The binder, a nanobody, covers a patch of loops and neighbouring strands on a cupin 2 conserved barrel domain protein from Clostridium. At the centre of the patch is a loop rich in proline and histidine, with charged and hydrophobic side chains to either side. All structures and outcomes here are computed predictions, and real binding may differ.

Target sequence: MQLVRISDHQVYSDDRFVKKDMINEEKALMFMLNLKPGQEIPPHTHGERGLIIYVVSGSGTLSVSNKTEKIAVGDAIYCSGNELFSMKNTSEGNLSCFASLTK

Starting nanobody: QVQLQESGGGLVQPGGSLRLSCAASGDILIFYNYGWYRQSPGKQRELVATINKDGTTGHVYSVKGRFTISRENAKNAWYLQMNSLKPEDTGVYYCHAFDEDYYQSWGQGTQVTVSS

Here is the predicted structure of the unmutated complex.
């Protein structure tokens, strides 16, 4: 069993968004995506791994292929590895998401 | 630290083809994702195509079926094959990559002009 505390991994930087690794296993990668206002994750795919996102705090905008959604605390999103994913903190506060890449 | 340099841009007539190359100064296996962006004057830079390290590709709708991204690890390079070019494809094309921590690398750009 590996226990992590999400609050220890909500780390932000003025220079860029922060990916904070938490658990790295063959079948599951678990990390935090932490974005200050205006920061964004560029569009990309994940190959054989699916992406799970859960919004821990804050709000922003998430795009999967040609669909764009506003997201806020408590939202959960799944994106297949073949879909183009991007995310931007379009709010005035910090955005923090739990993320997992699974196979 | 790894530097990226585009080549293969130029002037072409509508319906023509171009192949862009991105040459890296070092081992490209450090990257998680490889891509091409473009920027027309007065517009924001936009994604054109991307390929991740396991070979899965993504293309924006406007170029799907006309453009193909590919990667050649042994040559530390990736490519954009552009077929059936249209005037709206005109712009500066940038190669782009990022590692597993999302540290990004950009080329300086190459001009593509599609005009009669």
């Amino acid at each position: 069993m590996q226990l992590v505390r999400i609050s220890d991994h909500q780390v932000y930087s003025d220079d860029r968004f922060v990916k904070k690794d938490m658990i790295n296993e063959e079948k599951a990668l678990m990390f935090m995506l932490n974005l200050k206002p205006g920061q964004e994750i560029p569009p990309h795919t994940h190959g054989e791994r699916g992406l799970i996102i859960y919004v821990v705090s804050g709000s922003g905008t998430l795009s999967v292929s040609n669909k764009t959604e506003k997201i806020a605390v408590g939202d959960a999103i799944y994106c297949s590895g073949n879909e183009l994913f991007s995310m931007k903190n379009t709010s005035e506060g910090n955005l923090s998401c739990f993320a997992s890449l699974t196979k | 630290q790894v530097q990226l340099q585009e080549s293969g841009g130029g002037l072409v007539q509508p319906g023509g083809s171009l192949r862009l190359s991105c040459a890296a100064s070092g081992d490209i296996l450090i990257f998680y994702n490889y891509g091409w962006y473009r920027q027309s004057p007065g517009k924001q830079r936009e994604l054109v195509a991307t390929i991740n390290k396991d070979g899965t590709t993504g293309h924006v709708y406007s170029v799907k079926g006309r453009f193909t991204i590919s990667r050649e690890n042994a040559k530390n390079a990736w490519y954009l094959q552009m077929n059936s070019l249209k005037p709206e494809d005109t712009g500066v094309y940038y190669c782009h990559a990022f590692d597993e921590d999302y540290y990004q690398s950009w080329g300086q750009g190459t001009q593509v002009t599609v005009s009669s």

Residues are numbered sequentially along each chain, without an antibody numbering scheme. Every change is in the binder and is tried on the working design, the best one so far.

## Round 1: three loops

Tyr32→Lys + Thr57→Ala + Asp101→Thr alters each CDR. Tyr32 grazes the target's His44 to His46 and Leu101, Thr57 grazes its Thr45, and Asp101 makes a backbone hydrogen bond with its Arg16. On this prediction, the changes would make binding about the same, so they are left out. Lys32 finds no steady partner, Ala57 still grazes Thr45, and Thr101 loses the bond. Removing a negative charge near target Asp21 may offset the losses.

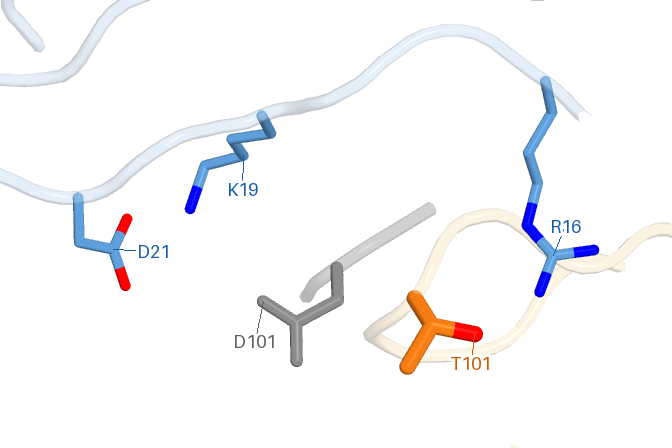
Asp101→Thr beside target Arg16, Lys19 and Asp21, with the old side chain gray, the new one orange and the target blue. Dashes in these pictures mark polar contacts in a single prediction; the discussion ignores those that don't recur across predictions.

## Round 2: position 104

Gln104→Glu charges a CDR3 residue that only brushes target Pro42. The binder is expected to hold the target about as tightly, and Gln104 stays. The glutamate is equally peripheral. A salt bridge appears between binder Asp101 and target Lys19, with no evident benefit.

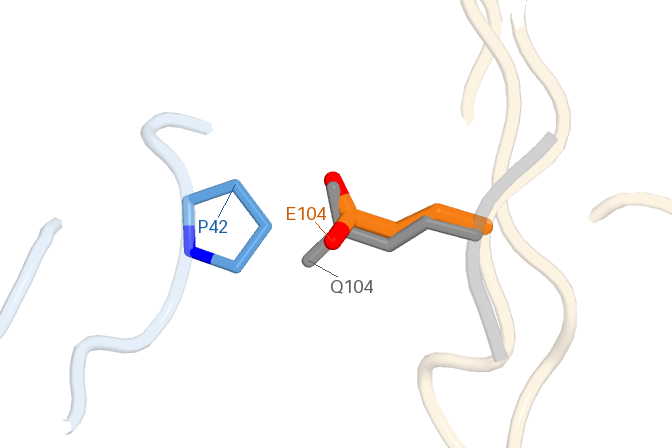
Gln104→Glu beside target Pro42.

## Round 3: position 52

Asn52→Gln lengthens a CDR2 side chain in light contact with the target's Thr45 to Gly47. This leaves the predicted hold looser, and it is dropped. Gln52 rests on Thr45 and hydrogen-bonds to its backbone, but binder Glu100 loses its backbone bond with target Lys19. The extra length may nudge the binder out of place.

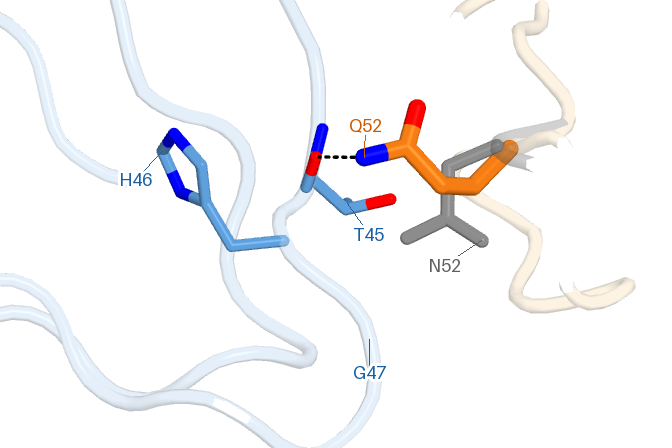
Asn52→Gln beside target Thr45, His46 and Gly47.

## Round 4: the CDR3 aromatics

Phe98→Ser + Tyr102→Asp + Tyr103→Trp replaces three rings. Phe98 lies on target Pro42 and His44, Tyr102 on Phe17, Lys19, Ile41 and His44, and Tyr103 on Arg16. On this prediction, binding would be much weaker, and the set is discarded. The variant cannot be placed reliably on the target. Small polar residues at 98 and 102 plausibly strip away hydrophobic contact, though no change is isolated.

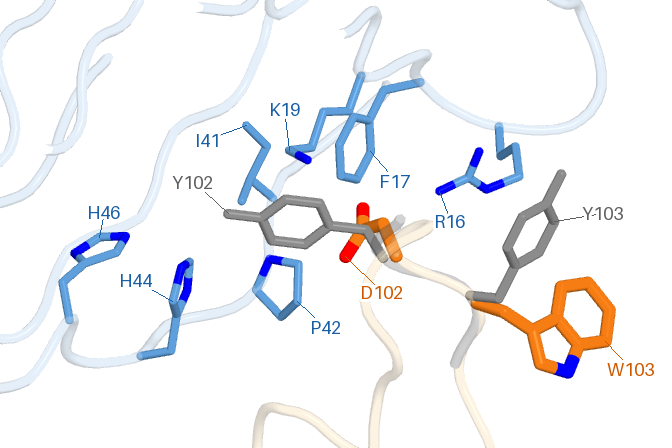
Tyr102→Asp + Tyr103→Trp laid onto the earlier design's pose, near target Arg16, Phe17, Lys19 and His44.

## Round 5: positions 56, 103 and 104

In Thr56→Asn + Tyr103→Val + Gln104→Thr, the original threonine touches target Gly47 and makes a backbone hydrogen bond with Thr45. Tyr103 leans on target Arg16, and Gln104 brushes Pro42. The binder is predicted to bind less tightly, so none is kept. Asn56 retains Gly47 but loses the bond, Val103 hardly reaches Arg16, and Thr104 has no lasting contact. Several small losses may add up.

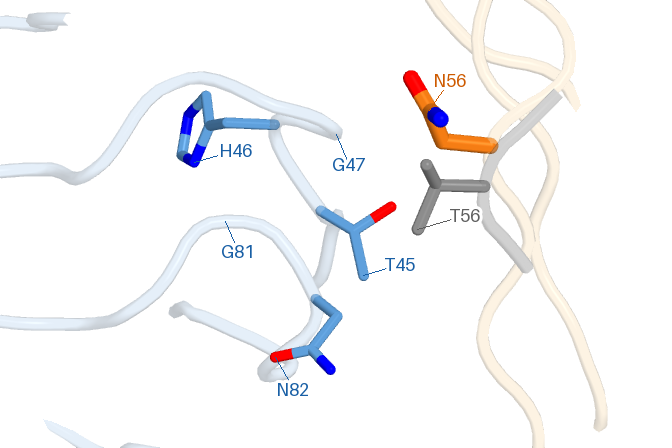
Thr56→Asn near target Thr45, Gly47 and Asn82.

## Round 6: positions 54 and 104

Asp54→Ser + Gln104→Glu moves a negative charge from CDR2 to CDR3. Asp54 hydrogen-bonds to the backbone of target Glu48, close to that residue's like charge, while Gln104 skims Pro42. The predicted hold stays about as it was, as does the working design. Ser54 only grazes Gly47 and Glu48, so relief from repulsion may cancel the lost bond.

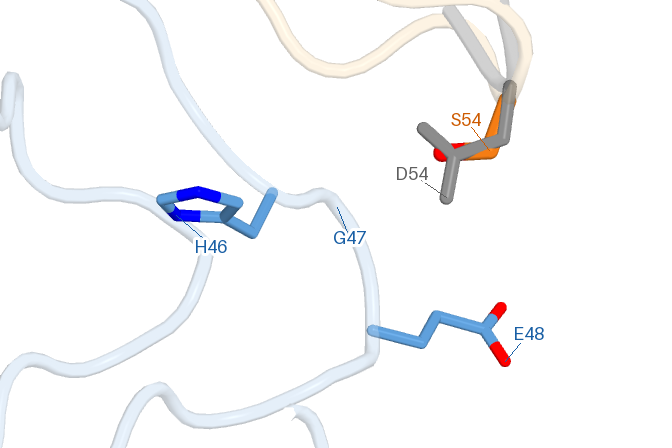
Asp54→Ser beside target His46, Gly47 and Glu48.

## Round 7: positions 32 and 54

Tyr32→Ser + Asp54→Asn replaces the ring skirting the target's His44 to His46 and the acid bonded to its Glu48 backbone. On this prediction, the pair would make binding much weaker, and it is rejected. Neither new residue keeps a steady contact. Since other replacements at each position were tolerated, the contacts do not explain so large a drop.

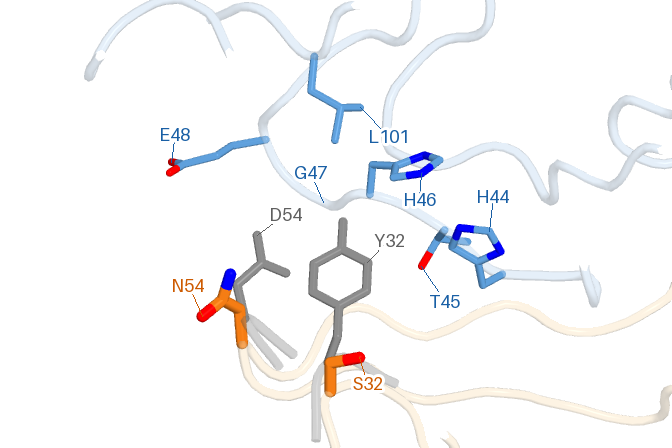
Tyr32→Ser + Asp54→Asn along the target's His44 to Glu48.

## Round 8: positions 54 and 56

Asp54→Phe + Thr56→Leu puts hydrophobic side chains where CDR2 hydrogen-bonds with target Glu48 and Thr45. The binder is expected to bind far less tightly, and both are dropped. No dependable binding arrangement emerges. This polar edge, with its exposed backbone, may be a poor home for greasy bulk.

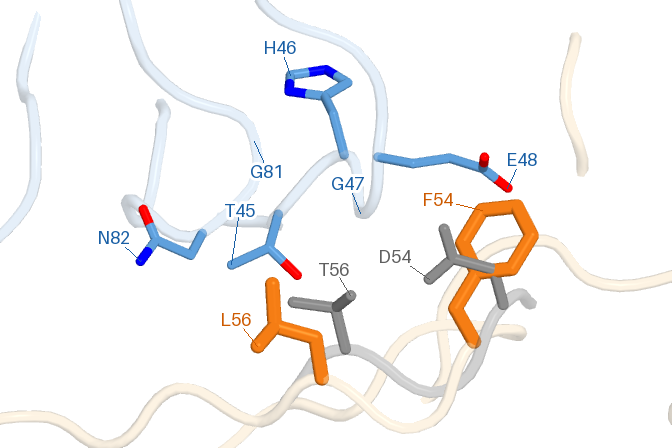
Asp54→Phe + Thr56→Leu near the target's Thr45 to Glu48.

## Round 9: position 103

Tyr103→Gly removes the side chain resting on target Arg16. It leaves the modelled hold looser, so Tyr103 stays. Gly103 makes only slight contact, and binder Tyr102 slips off target Phe17 and Lys19, although other neighbours gain contacts. Glycine probably both uncovers the arginine and makes CDR3 more flexible.

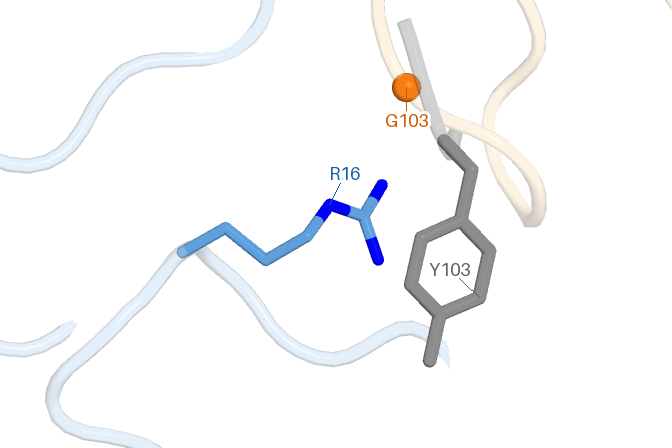
Tyr103→Gly beside target Arg16.

## Round 10: positions 58, 98 and 103

Gly58→Pro + Phe98→Leu + Tyr103→Trp changes a glycine that grazes target Thr45 and Leu84, the ring on Pro42 and His44, and the ring on Arg16. On this prediction, binding would be stronger, and the variant becomes the working design. Pro58 settles against Thr45 and Leu84, while Leu98 and Trp103 keep their predecessors' partners. Binder Asn33 gains a hydrogen bond to the Thr45 backbone, and Asp101 a salt bridge with target Lys19. Proline may fill a gap and stiffen CDR2, and tryptophan offers arginine a broader face, but the credit cannot be divided.

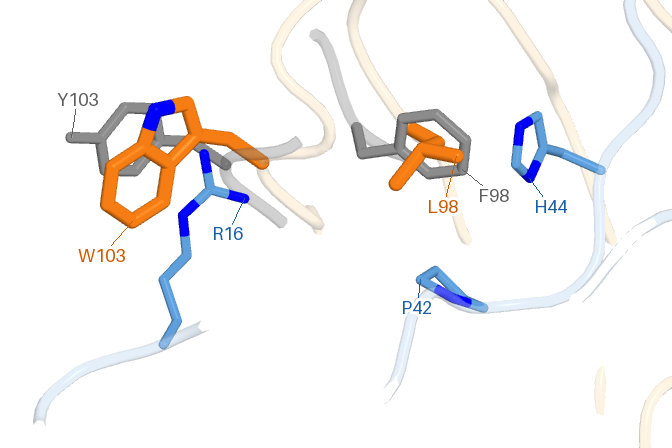
Phe98→Leu + Tyr103→Trp against target Arg16, Pro42 and His44.

## Round 11: the same three positions

Pro58→Ala + Leu98→Phe + Trp103→Leu revisits the residues on target Thr45 and Leu84, Pro42 and His44, and Arg16, respectively. The binder is predicted to bind about as tightly, and the working design stands. Ala58 keeps only Leu84, Phe98 keeps both partners, and Leu103 just brushes Arg16. The bond and salt bridge gained in round 10 vanish, but new contacts from binder Thr56 to target Thr45 and Gly47 may compensate.

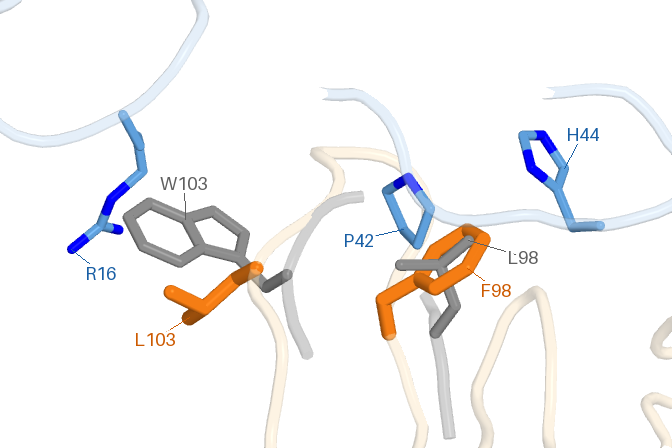
Leu98→Phe + Trp103→Leu near target Arg16, Pro42 and His44.

## Round 12: back to 54 and 104

Asp54→Ser + Gln104→Glu is tried on the current working design, where Asp54 touches target Gly47 and bonds to the Glu48 backbone, and Gln104 rests on Pro42. The pair leaves the predicted hold tighter, and both are carried forward. Ser54 sits lightly by Gly47 and Glu48, and Glu104 stays on Pro42. Less repulsion from Glu48 is a plausible cause, but the same pair was neutral in round 6, so its value seems to depend on the surrounding residues.

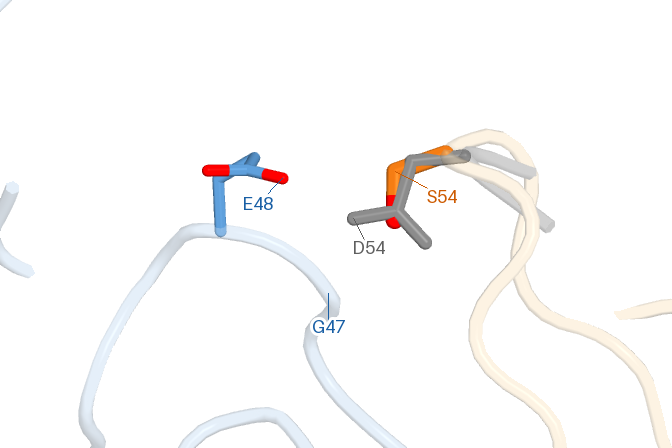
Asp54→Ser beside target Gly47 and Glu48.

## Round 13: positions 32, 101 and 102

Tyr32→Glu + Asp101→Pro + Tyr102→Phe alters three hydrogen-bonding residues. Tyr32 now lies on target His46 and bonds to its backbone, Asp101 pairs with Lys19, and Tyr102 bonds to His44. Both 101 and 102 also make backbone bonds with target Arg16. On this prediction, binding would be much weaker, and the set is discarded. Glu32 has no steady partner, Pro101 merely leans on Lys19, and Phe102 keeps Phe17, Lys19 and His44. All those polar links are gone, which likely explains the drop.

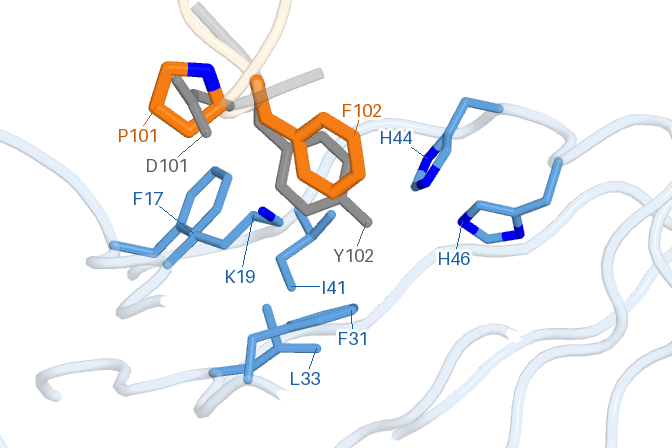
Asp101→Pro + Tyr102→Phe near target Phe17, Lys19, Ile41 and His44.

## Round 14: position 102

Tyr102→Phe alone removes the hydroxyl from a residue that touches target Phe17, Lys19, Leu33 and Ile41 and hydrogen-bonds to His44. The binder is expected to bind less tightly, so Tyr102 stays. Phe102 keeps the backbone bond with Arg16 and most contacts, but loses Leu33 and the His44 bond. A ring this large may need its polar tip to sit well here.

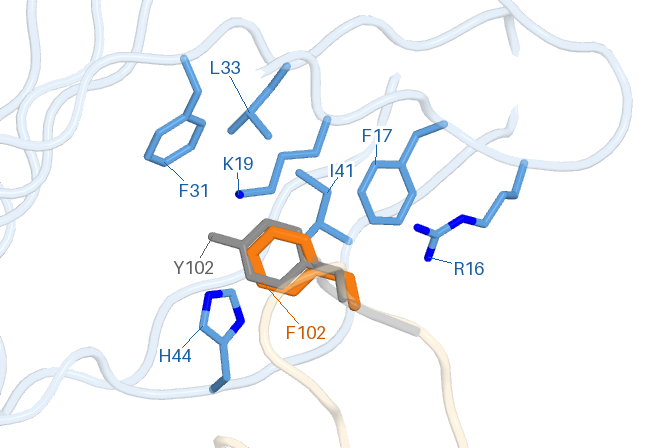
Tyr102→Phe among target Phe17, Lys19, Leu33, Ile41 and His44.

## Round 15: positions 54 and 98

Ser54→Asp + Leu98→Phe restores two starting residues, replacing the serine near target Gly47 and Glu48 and the leucine on Pro42 and His44. The predicted hold is far looser, and neither is kept. The model finds no convincing placement for the binder. Renewed repulsion and crowding could contribute, but both residues were tolerated together in round 11, so the cause is uncertain.

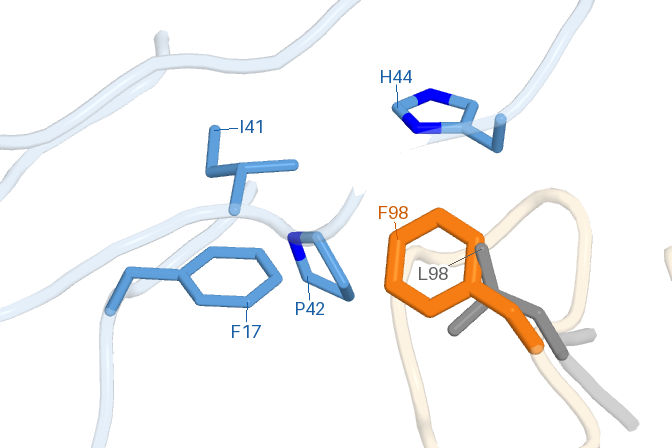
Leu98→Phe near target Phe17, Ile41, Pro42 and His44.

## Round 16: position 58

Pro58→Leu enlarges the residue nestled against target Thr45 and Leu84. On this prediction, it would make binding much weaker, and Pro58 stays. Leu58 only skims them, and the binder's framework residues Leu47 and Tyr61 lose target Pro43 and Asn66, respectively. Since glycine, alanine and proline all fit, leucine probably props the surfaces apart.

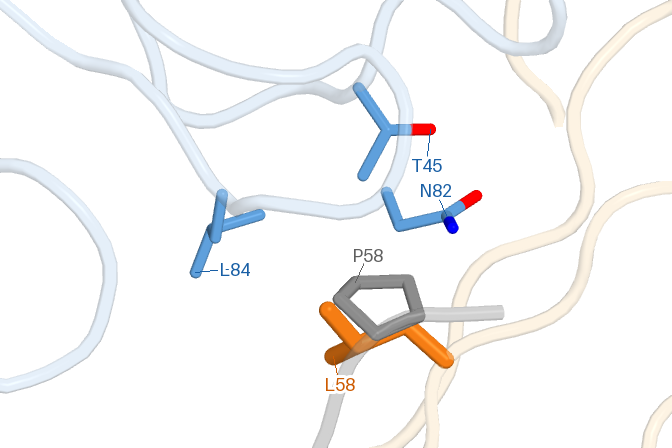
Pro58→Leu beside target Thr45, Asn82 and Leu84.

## Round 17: back to 102

Tyr102→Leu swaps the ring spanning target Phe17, Lys19, Leu33, Ile41 and His44 for a branched side chain. The binder is predicted to bind more tightly, and Leu102 joins the working design. It keeps the backbone bond with Arg16 but otherwise rests only on Phe17 and His44. The contacts alone do not explain the gain. Leucine lacks the His44 bond just as phenylalanine did, so its smaller shape may simply fit with less strain.

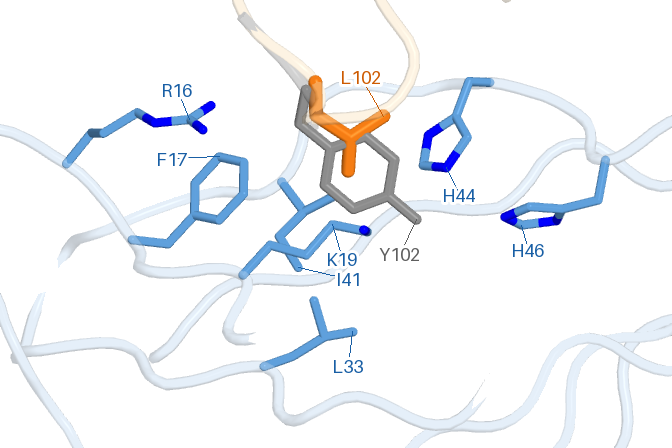
Tyr102→Leu near target Arg16, Phe17 and His44.

## Round 18: back to 103

Trp103→Ile replaces the broad ring lying on target Arg16. This leaves the computed hold looser, and Trp103 stays. Ile103 still touches the arginine, but probably covers it less well and cannot stack with its flat, charged tip.

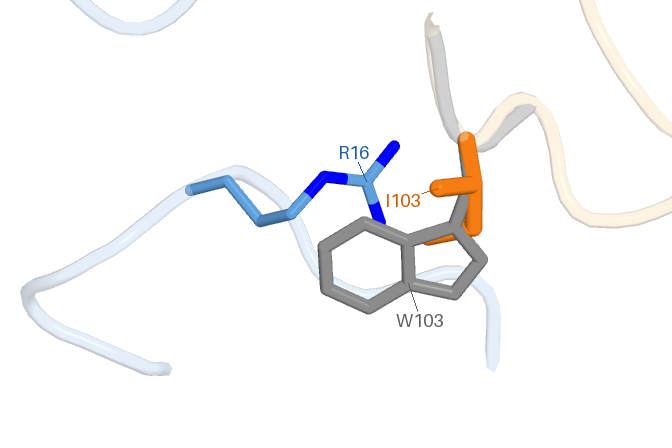
Trp103→Ile beside target Arg16.

## Round 19: positions 33, 50 and 52

Asn33→Leu + Thr50→Phe + Asn52→His enlarges three residues. Both asparagines hydrogen-bond to target Thr45, with Asn33 also on His44 and Asn52 on Gly47, while Thr50 grazes Leu84. On this prediction, binding would be much weaker, and the set is rejected. Phe50 reaches Thr45 and Leu84, but Leu33 and His52 make no bonds to Thr45, and binder Tyr32 loses target His46. Added bulk apparently cannot replace this polar network.

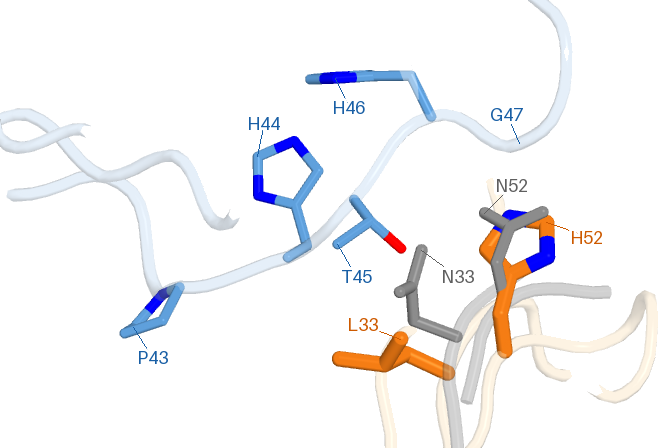
Asn33→Leu + Asn52→His along the target's Pro43 to Gly47.

## What the target wants

The best design carries Asp54→Ser + Gly58→Pro + Phe98→Leu + Tyr102→Leu + Tyr103→Trp + Gln104→Glu. It is predicted to bind far more tightly than the starting nanobody, with a confidently modelled interface.

Final nanobody: QVQLQESGGGLVQPGGSLRLSCAASGDILIFYNYGWYRQSPGKQRELVATINKSGTTPHVYSVKGRFTISRENAKNAWYLQMNSLKPEDTGVYYCHALDEDLWESWGQGTQVTVSS

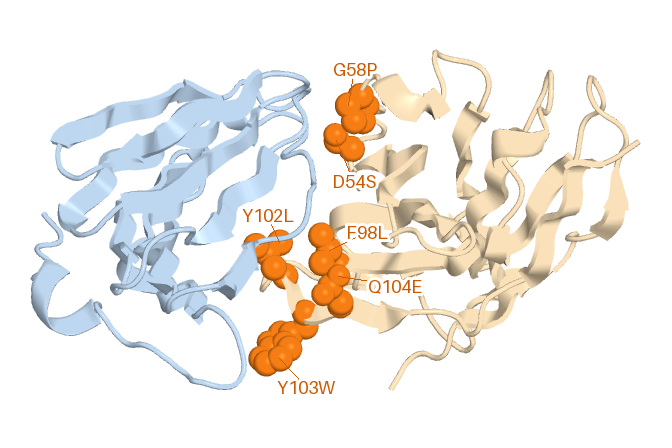
The whole final complex, with the target pale blue, the binder pale orange and side chains that differ from the start as orange spheres.

The predictions favor hydrogen-bonding partners along the target's central loop: binder Asn33 and Asn52 for Thr45, and Tyr32 for His46. Nearby, they favor a compact proline at 58, which shares target Leu84 with framework Leu47. A small, neutral serine at 54 suits the edge near target Glu48, though its benefit appears only alongside Glu104 and the round 10 changes.

In CDR3, they favor moderate hydrophobic side chains, with Leu98 on target Pro42 and His44 and Leu102 on Phe17 and His44. A broad aromatic at 103 covers target Arg16, which also makes backbone bonds with binder 101 and 102, and Asp101 pairs with target Lys19.

The predictions argue against leucine at 58, glutamine at 52, phenylalanine at 102, and glycine or isoleucine at 103. On the evidence of combined changes, they also disfavor hydrophobic bulk at 54 and 56, small polar residues at 98 and 102, and giving up the hydrogen bonds to target Thr45.